# Nanobody variants against a CDGSH-type iron-binding zinc finger protein

The surface covered by this nanobody combined a small hydrophobic patch on the target's strands with neighbouring loops rich in charged residues, most of them acidic. The target was an iron-binding zinc finger CDGSH type domain-containing protein from a Dehalococcoidia bacterium, and the sequence used may be one domain of it.

Target sequence: MRAARRADMADEMRIQVMNGGPYVVSGGVPLTEMAPVQTLNGENVDWHVLRELDESRDLYALCRCGRSNDKPYCDGSHATEPWAEAETADRRPMADRANRIEGPAGVMLDDESICIGAGFCGTKTTNAWDLINEEGDEAAERVTAMVARCPTGRLAMISAGGDSLEPAADPEIAVVPGGPLWVRGGVSVESADGAPWPGQSRRTLCRCGASNNKPFCDGAHSDIHFDER

Starting nanobody: QLQLVETGGGLVKPGGSLRLSCVVSGFKFDLFALAWVRQAPGKELEWVSDIIWFTGRTYYADSVKGRFTISTDNAKNTLYLQMSSLKPEDTAVYYCARERFLGRRSYDYWGQGTQVTVSS

The two are predicted to dock like this:
């Protein structure tokens, strides 16, 4: 144990929320910038990579306060004056804090507190709440695919057999321009108090400083017209 | 506020060793990296090595790997660069600098520099 260095702790893929400060990301988590792909009708149907950002180190710091002049990276601006930094999100697992919507294909969990308004949960002709109530394997496959596109994990499917149907993804942080950090592949998040946030395969973290559900995004970036400047 | 003071430079023969020191004062939190950056005569600044203060994780330029060791002594608030197997190409002014952004090498505080000369 005494041979273990602090660098050994930094080798795990994890996100540490710093008290009054940034997210510190360790373990060489890839960092990208991603934007939604939209139909001409404005329906969000996919994601695409704008650019890759991860460069010279396996450890880096991302702005949480929304004040950095070099976003998405921390530049120390969080320390210039107080800000609403407290982590206020519900510490219970998704299954314990979400509404349960039962249907023929299983259960859809719905935690509106982490919705960011991304719009992947519906089309012009249907939505996840209609599909969960429809009979048949096609409806079950459609609702599962539809809810999997949401970056926040607000909607999650549990099969009739009780299995979580979360999408598989490699570990990654995707910066959404004008929006949150999208955490993929189950990268762990540790609270500023040292306790882990409950594990989830996907989630979005506030980087605008304005979420009322910190550290998680709640869509407040839209309300304040958050931008990269 | 934050201050960085380098010492330990000098004249040394090829193959020799030196240890540079940088005393750090005035910092209020430990979320930063400290770097050694050098400038040879007529050349641009070259990053040499850095250490992330709160984790102790170290990084080296390829040109110095295996010859230089960066370290800290937290009790003395001191950053070190142990240089071994010195070459004439290592001749430069060596600066201690604080990295403003973790993950991008951009420096907001600099020491005054200390001259290292490797020569017969």
């Amino acid at each position: 144990m005494r041979a273990a260095r602090r660098a050994d702790m930094a080798d795990e893929m994890r996100i540490q929320v710093m008290n009054g400060g940034p997210y510190v990301v360790s373990g060489g988590v890839p960092l990208t910038e991603m934007a939604p792909v939209q139909t001409l009708n404005g329906e969000n149907v996919d994601w695409h990579v704008l650019r890759e950002l991860d460069e010279s180190r396996d450890l880096y710091a991302l702005c949480r306060c929304g004040r950095s002049n070099d976003k998405p990276y921390c530049d120390g601006s969080h320390a210039t004056e107080p800000w609403a930094e407290a982590e206020t999100a519900d510490r219970r697992p998704m299954a314990d804090r979400a509404n349960r919507i039962e249907g023929p294909a299983g259960v859809m969990l719905d935690d509106e507190s982490i919705c960011i308004g991304a719009g992947f949960c519906g089309t012009k002709t249907t939505n996840a709440w209609d599909l969960i109530n429809e009979e048949g394997d096609e409806a079950a496959e459609r609702v599962t695919a539809m809810v999997a596109r949401c970056p926040t994990g607000r909607l999650a499917m549990i099969s009739a057999g009780g299995d979580s149907l979360e999408p598989a993804a490699d570990p990654e942080i995707a910066v959404v321009p004008g929006g949150p950090l999208w955490v993929r592949g189950g990268v762990s998040v540790e609270s500023a108090d040292g306790a882990p946030w409950p594990g989830q395969s996907r989630r979005t973290l506030c980087r605008c400083g304005a979420s009322n559900n910190k550290p998680f995004c709640d869509g407040a970036h839209s309300d304040i017209h958050f931008d990269e400047r | 506020q934050l201050q960085l003071v380098e010492t330990g430079g000098g004249l040394v023969k090829p193959g020799g060793s030196l240890r540079l020191s940088c005393v750090v004062s005035g910092f209020k939190f430990d979320l930063f990296a400290l770097a050694w950056v050098r400038q040879a005569p007529g050349k641009e600044l070259e990053w040499v090595s850095d250490i992330i203060w709160f984790t102790g994780r170290t990084y080296y330029a390829d040109s110095v790997k295996g010859r230089f060791t960066i370290s800290t002594d937290n009790a003395k608030n001191t950053l070190y660069l142990q240089m071994s197997s010195l070459k004439p190409e290592d001749t430069a002014v060596y600066y201690c600098a604080r990295e403003r952004f973790l993950g991008r090498r951009s420096y907001d505080y600099w020491g005054q520099g200390t001259q290292v000369t490797v020569s017969s």

All structures and outcomes came from computed predictions, and none was measured. Each candidate was compared with the reference, meaning the best design up to that point. Residues are numbered sequentially along each chain, without an antibody numbering scheme.

## 1. Leu102Phe

Leu102Phe, in CDR3, was predicted to impair binding severely. The binder's leucine had rested against Tyr60 and Ala61 on a target strand, whereas the phenylalanine variant could not be placed reliably on the target. A larger, rigid ring may not have fitted so close to the strand. The starting design remained the reference.

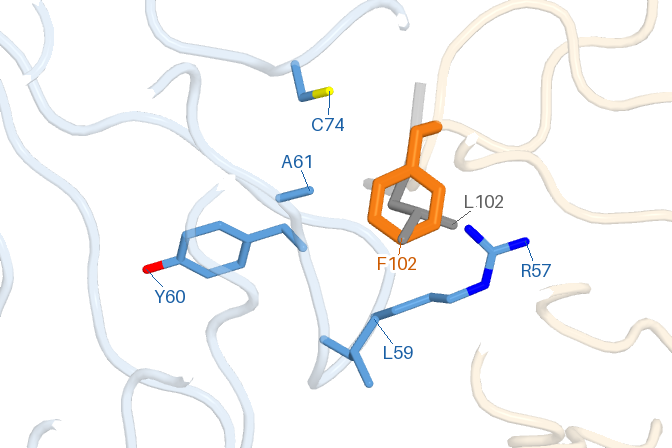
Leu102Phe near target Leu59, Tyr60 and Ala61, with the old side chain in gray, the new one in orange and target residues in blue. Only one of the repeated predictions is pictured each time, with dashes for its possible hydrogen bonds; the description keeps to bonds found in a majority of the models.

## 2. Asp50Ile

With Asp50Ile, in CDR2, computed binding went down sharply. The binder's aspartate had formed a salt bridge with target Arg57, and without it no dependable binding mode emerged. Isoleucine can neither balance a positive charge nor accept a side-chain hydrogen bond, which probably made it a poor neighbour for arginine. The edit was dropped.

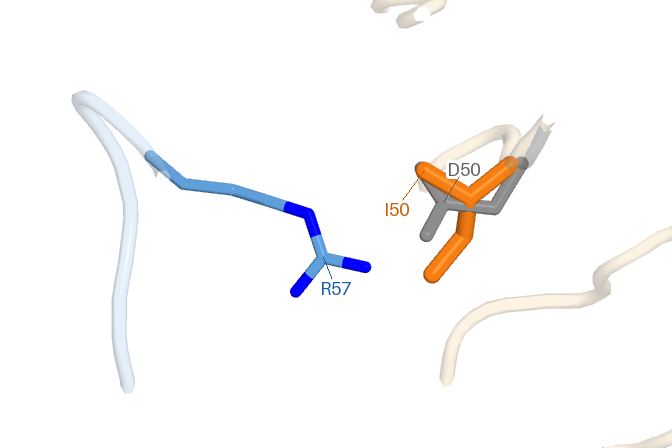
Asp50Ile beside target Arg57, with the variant laid onto the reference pose.

## 3. Asp50Thr

Asp50Thr made the modelled interface deteriorate greatly, and it was not kept. The placement of the nanobody again became uncertain. Threonine is small and polar but uncharged, so the two edits at this position together suggested that target Arg57 needed a negative partner, with polarity alone being insufficient.

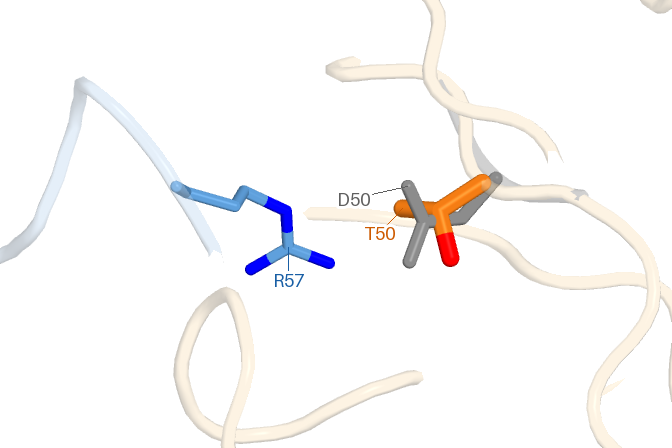
Asp50Thr superimposed on the reference pose, next to target Arg57.

## 4. Leu31Ile

Leu31Ile, in CDR1, was predicted to improve binding, and this candidate became the reference. Leucine had lain against target Pro22; isoleucine kept that contact and also reached target Met18. Branching closer to the backbone may have suited the shape of this hydrophobic patch.

Elsewhere, binder Leu102 gained a backbone-to-backbone hydrogen bond with target Ala61, and the backbone of binder Gly103 gained a hydrogen bond to target Ser56. Binder Ile52 lost its packing against target Leu59. Part of the benefit may therefore have come from adjustments beyond the edited site.

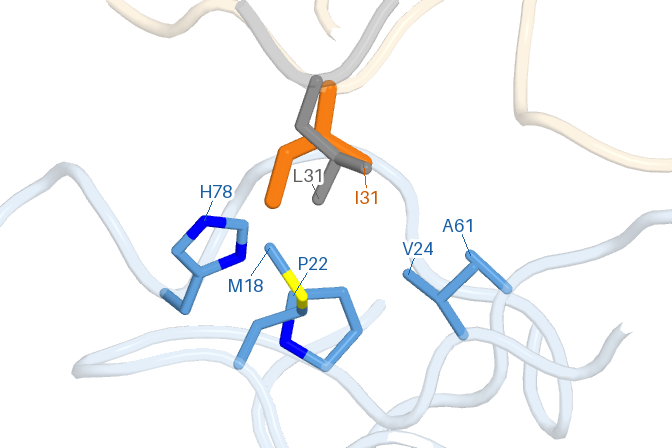
Leu31Ile among target Met18, Pro22, Val24, Ala61 and His78.

## 5. Leu102Trp

Computed binding fell steeply with Leu102Trp, so leucine stayed. In the reference, this CDR3 residue sat against target Leu59 and Ala61 and paired its backbone with that of Ala61. The tryptophan variant gave no trustworthy arrangement of the complex. As with phenylalanine, the likely difficulty was aromatic bulk where the two backbones came close.

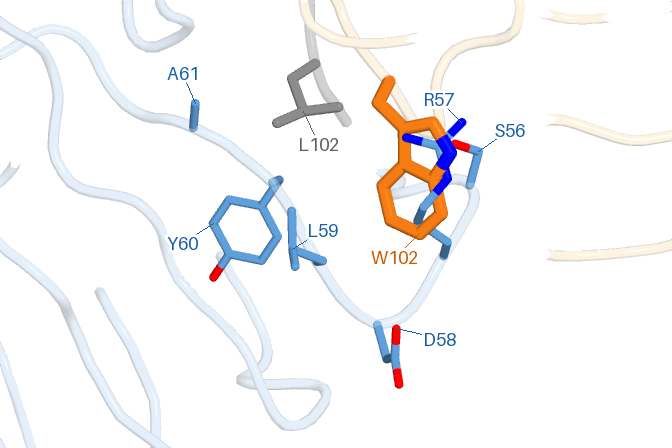
Leu102Trp laid onto the reference pose, alongside target residues Ser56 through Ala61.

## 6. Arg105Leu

The CDR3 edit Arg105Leu was predicted to impair binding greatly and was discarded. The binder's arginine had leaned against target Ser56 and hydrogen-bonded to its backbone, although it also lay near the like charge of target Arg57. Leucine removed that possible repulsion, yet the nanobody could no longer be positioned with confidence. The long polar side chain apparently contributed more than its charge cost.

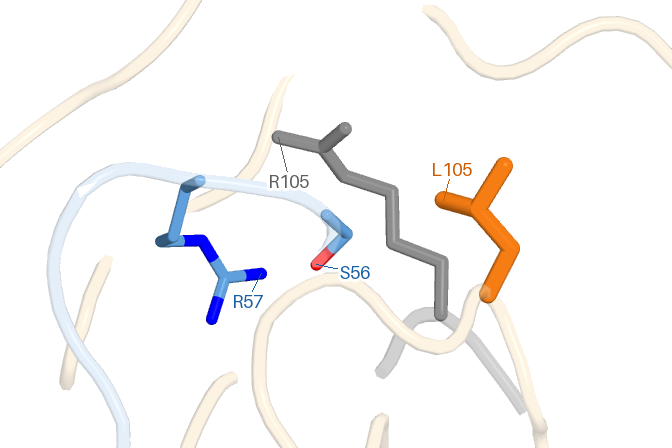
Arg105Leu overlaid on the reference pose, with target Ser56 and Arg57.

## 7. Ala33Asp

After Ala33Asp, in CDR1, the modelled interface deteriorated badly. The binder's alanine had only grazed target Arg57, and the aspartate variant had no reliable binding geometry. An acid near arginine can be attractive, but this arginine already had binder Asp50 and Glu99 as partners. Another carboxylate may have crowded the site or repelled those acids. Alanine was retained.

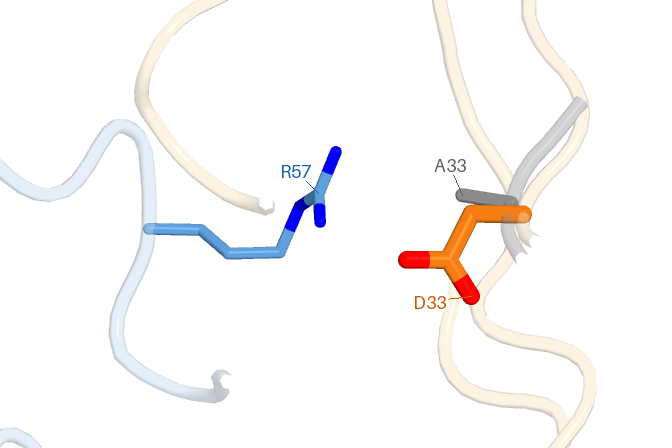
Ala33Asp near target Arg57, with the variant placed on the reference pose.

## 8. Phe101Ile

With Phe101Ile, in CDR3, computed binding went up sharply. Phenylalanine had contacted target Asp70 and Tyr73, and isoleucine kept both while also fitting against target Asp75. The adjacent binder residue, Arg100, gained a hydrogen bond to the backbone of target Asp75. The smaller, branched side chain plausibly let CDR3 settle more closely against this loop. The edit joined Leu31Ile in the reference.

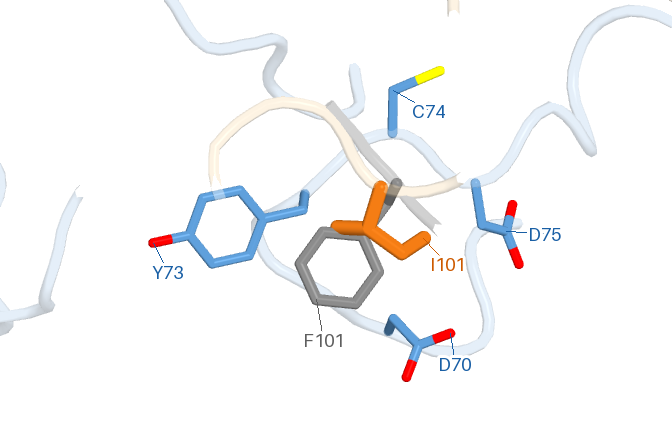
Phe101Ile with target Asp70, Tyr73, Cys74 and Asp75.

## 9. Thr55Asn

The modelled interface improved with Thr55Asn, in CDR2, and the edit was carried forward. Threonine had made no consistent contact with the target, while asparagine just brushed target Leu59. So marginal a contact did not explain the gain.

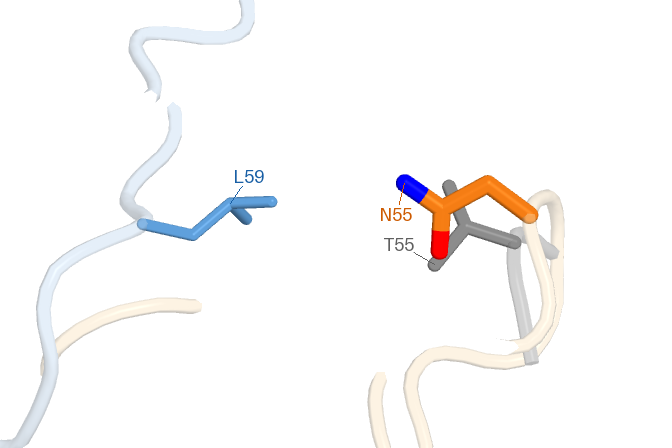
Thr55Asn beside target Leu59.

## 10. Arg104Lys

Arg104Lys, in CDR3, left computed binding about the same, and the reference stood. Both side chains lay against target Tyr73, and lysine also formed a salt bridge with target Asp70. Either long, basic residue seemed able to serve beside the aromatic ring. The added salt bridge brought no clear benefit, perhaps because pairing the charges also cost them contact with water.

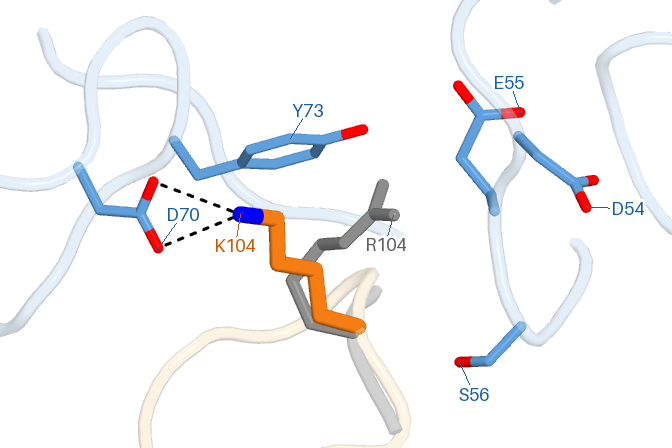
Arg104Lys with target Asp54, Glu55, Ser56, Asp70 and Tyr73.

## 11. Tyr59Leu

Tyr59Leu, in CDR2, was predicted to impair binding heavily and was not adopted. The binder's tyrosine had rested on target Arg57 and hydrogen-bonded to target Asp58, whereas leucine found no lasting contact. Shorter and without a hydroxyl, it presumably could fill neither role. The losses extended to the other loops: binder Phe29 came away from target Ala79, and binder Leu102 lost its backbone hydrogen bond with target Ala61.

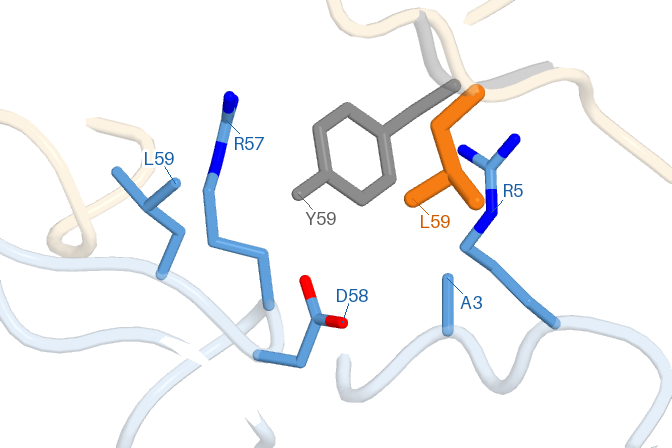
Tyr59Leu near target Arg57, Asp58 and Leu59.

## 12. Arg104Gly

Arg104Gly sent computed binding far down, and arginine was kept. The packing against target Tyr73 disappeared, leaving glycine with only a faint contact to target Ser56, and the nanobody shifted on the target. Binder Leu102 gained contact with target Leu59, but binder Ile52 left target Arg57, and binder Arg100 lost its packing and its backbone-directed hydrogen bond at target Asp75.

Since lysine had been tolerated, a long side chain against target Tyr73 probably helped hold CDR3 in place. The flexibility of glycine may have added to the disruption.

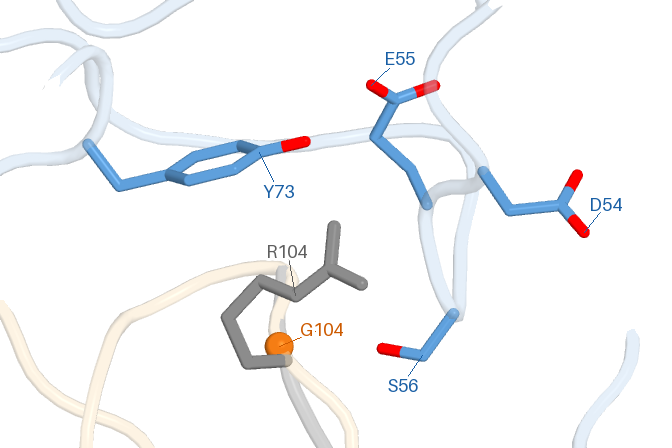
Arg104Gly with target Asp54, Glu55, Ser56 and Tyr73.

## 13. Arg57Lys

The binder edit Arg57Lys, in CDR2, made no appreciable difference to predicted binding and was not carried forward. Arginine had formed salt bridges with target Asp11 and Asp58, and lysine retained only the one with Asp58. This suggested that the link to target Asp11 was dispensable, at least while the other remained.

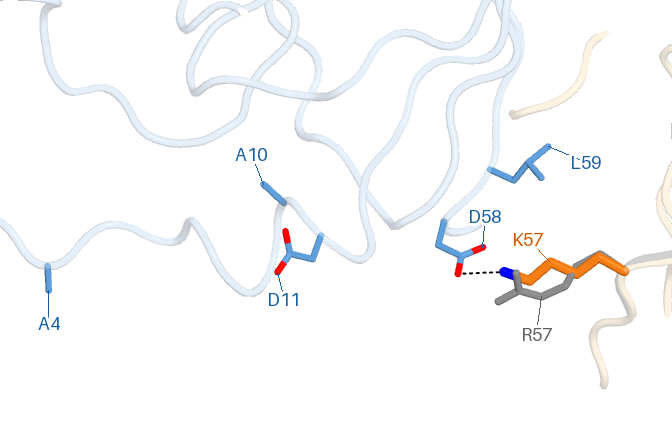
Binder Arg57Lys near target Ala10, Asp11, Asp58 and Leu59.

## 14. Arg105Leu

When Arg105Leu was made in the reference that now included Phe101Ile and Thr55Asn, the modelled interface deteriorated severely. Leucine lay against target Ser56 as arginine had, and binder Arg104 gained a salt bridge with target Asp70. However, packing was lost between binder Phe29 and target Ala79, binder Tyr59 and target Arg57, and binder Arg100 and target Asp75.

The local contact did not account for the result. Given the loss in both backgrounds, binder Arg105 may have supported the conformation of CDR3 or complemented the largely acidic surface. The reference was unchanged.

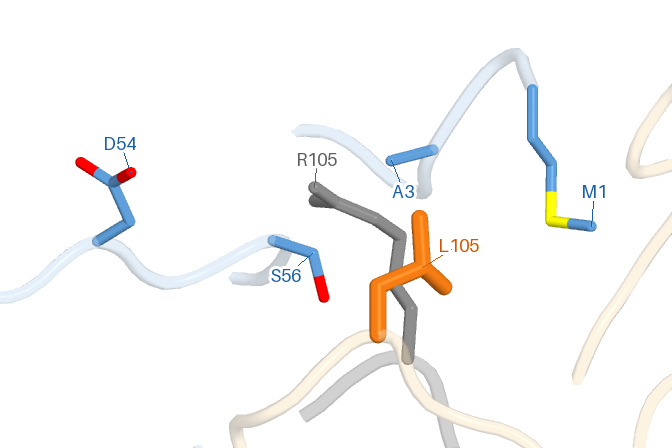
Arg105Leu with target Met1, Ala3, Asp54 and Ser56.

## 15. Phe54Ser

Computed binding went down with Phe54Ser, in CDR2, and the edit was set aside. The binder's phenylalanine had covered target Met18 and Val24, while serine made no persistent contact. A small polar side chain probably left this part of the hydrophobic patch exposed.

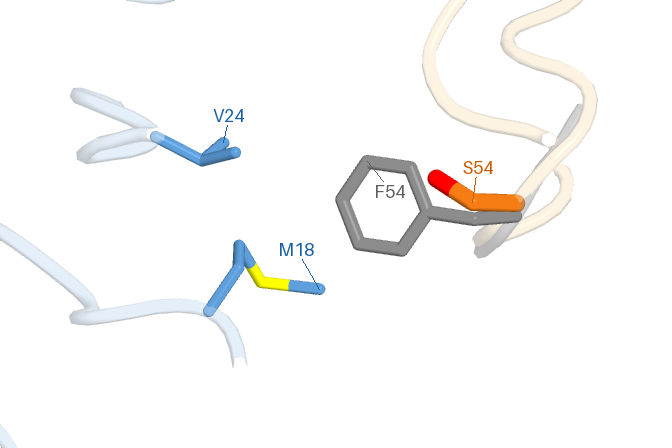
Phe54Ser beside target Met18 and Val24.

## 16. Lys28Gln

With Lys28Gln, in CDR1, predicted binding was essentially unchanged, so lysine stayed. Both residues made only glancing contact with target Ala79. The positive charge appeared to matter little at this edge of the interface.

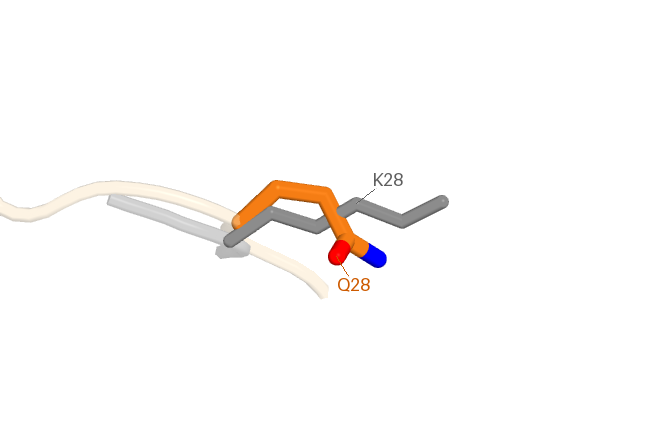
Lys28Gln, with no target residue close enough to be drawn.

## The resulting design and what the predictions favored

The best design overall was candidate 9, which carried Leu31Ile, Thr55Asn and Phe101Ile. It was predicted to bind far better than the starting nanobody, and its interface was modelled with confidence.

Final nanobody: QLQLVETGGGLVKPGGSLRLSCVVSGFKFDIFALAWVRQAPGKELEWVSDIIWFNGRTYYADSVKGRFTISTDNAKNTLYLQMSSLKPEDTAVYYCARERILGRRSYDYWGQGTQVTVSS

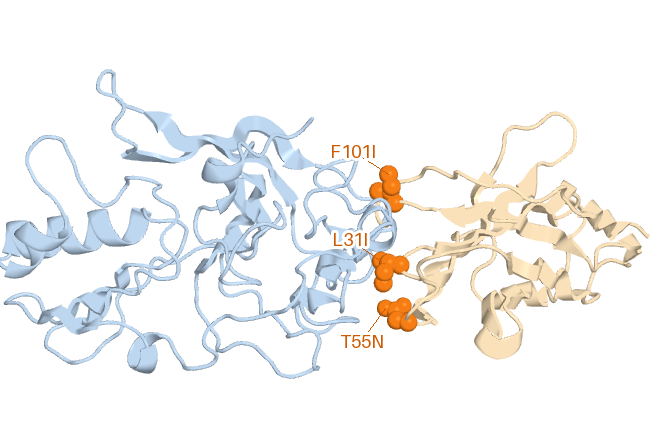
The whole final complex, with the target in pale blue, the binder in pale orange and the side chains that differ from the start as orange spheres.

On the target's hydrophobic patch, the predictions favored nonpolar side chains of matching shape: binder Ile31 against target Met18 and Pro22, and binder Phe54 against target Met18 and Val24. In CDR3 they favored medium-sized aliphatic residues over aromatic ones. Binder Ile101 fitted the target loop bearing Asp70, Tyr73 and Asp75, while binder Leu102 lay against target Tyr60 and Ala61, with a backbone hydrogen bond to the latter.

Around target Arg57, the favored arrangement was an acid at binder position 50, accompanied by binder Glu99, and a tyrosine at binder position 59 that also reached target Asp58. The target's acidic loops were met by binder Arg57 and Arg100, and target Tyr73 by binder Arg104. Lysine served about equally well at binder positions 57 and 104, whereas binder Glu99 and Arg100 were never varied, so their importance was inferred from contacts alone. Arginine was preferred at binder position 105 and asparagine at 55, for reasons the contacts left unclear.

The binder changes to avoid, according to the predictions, were aromatic bulk at 101 or 102, loss of the charge at 50, an extra acid at 33, leucine at 59 or 105, and removal of the large side chains at 54 and 104.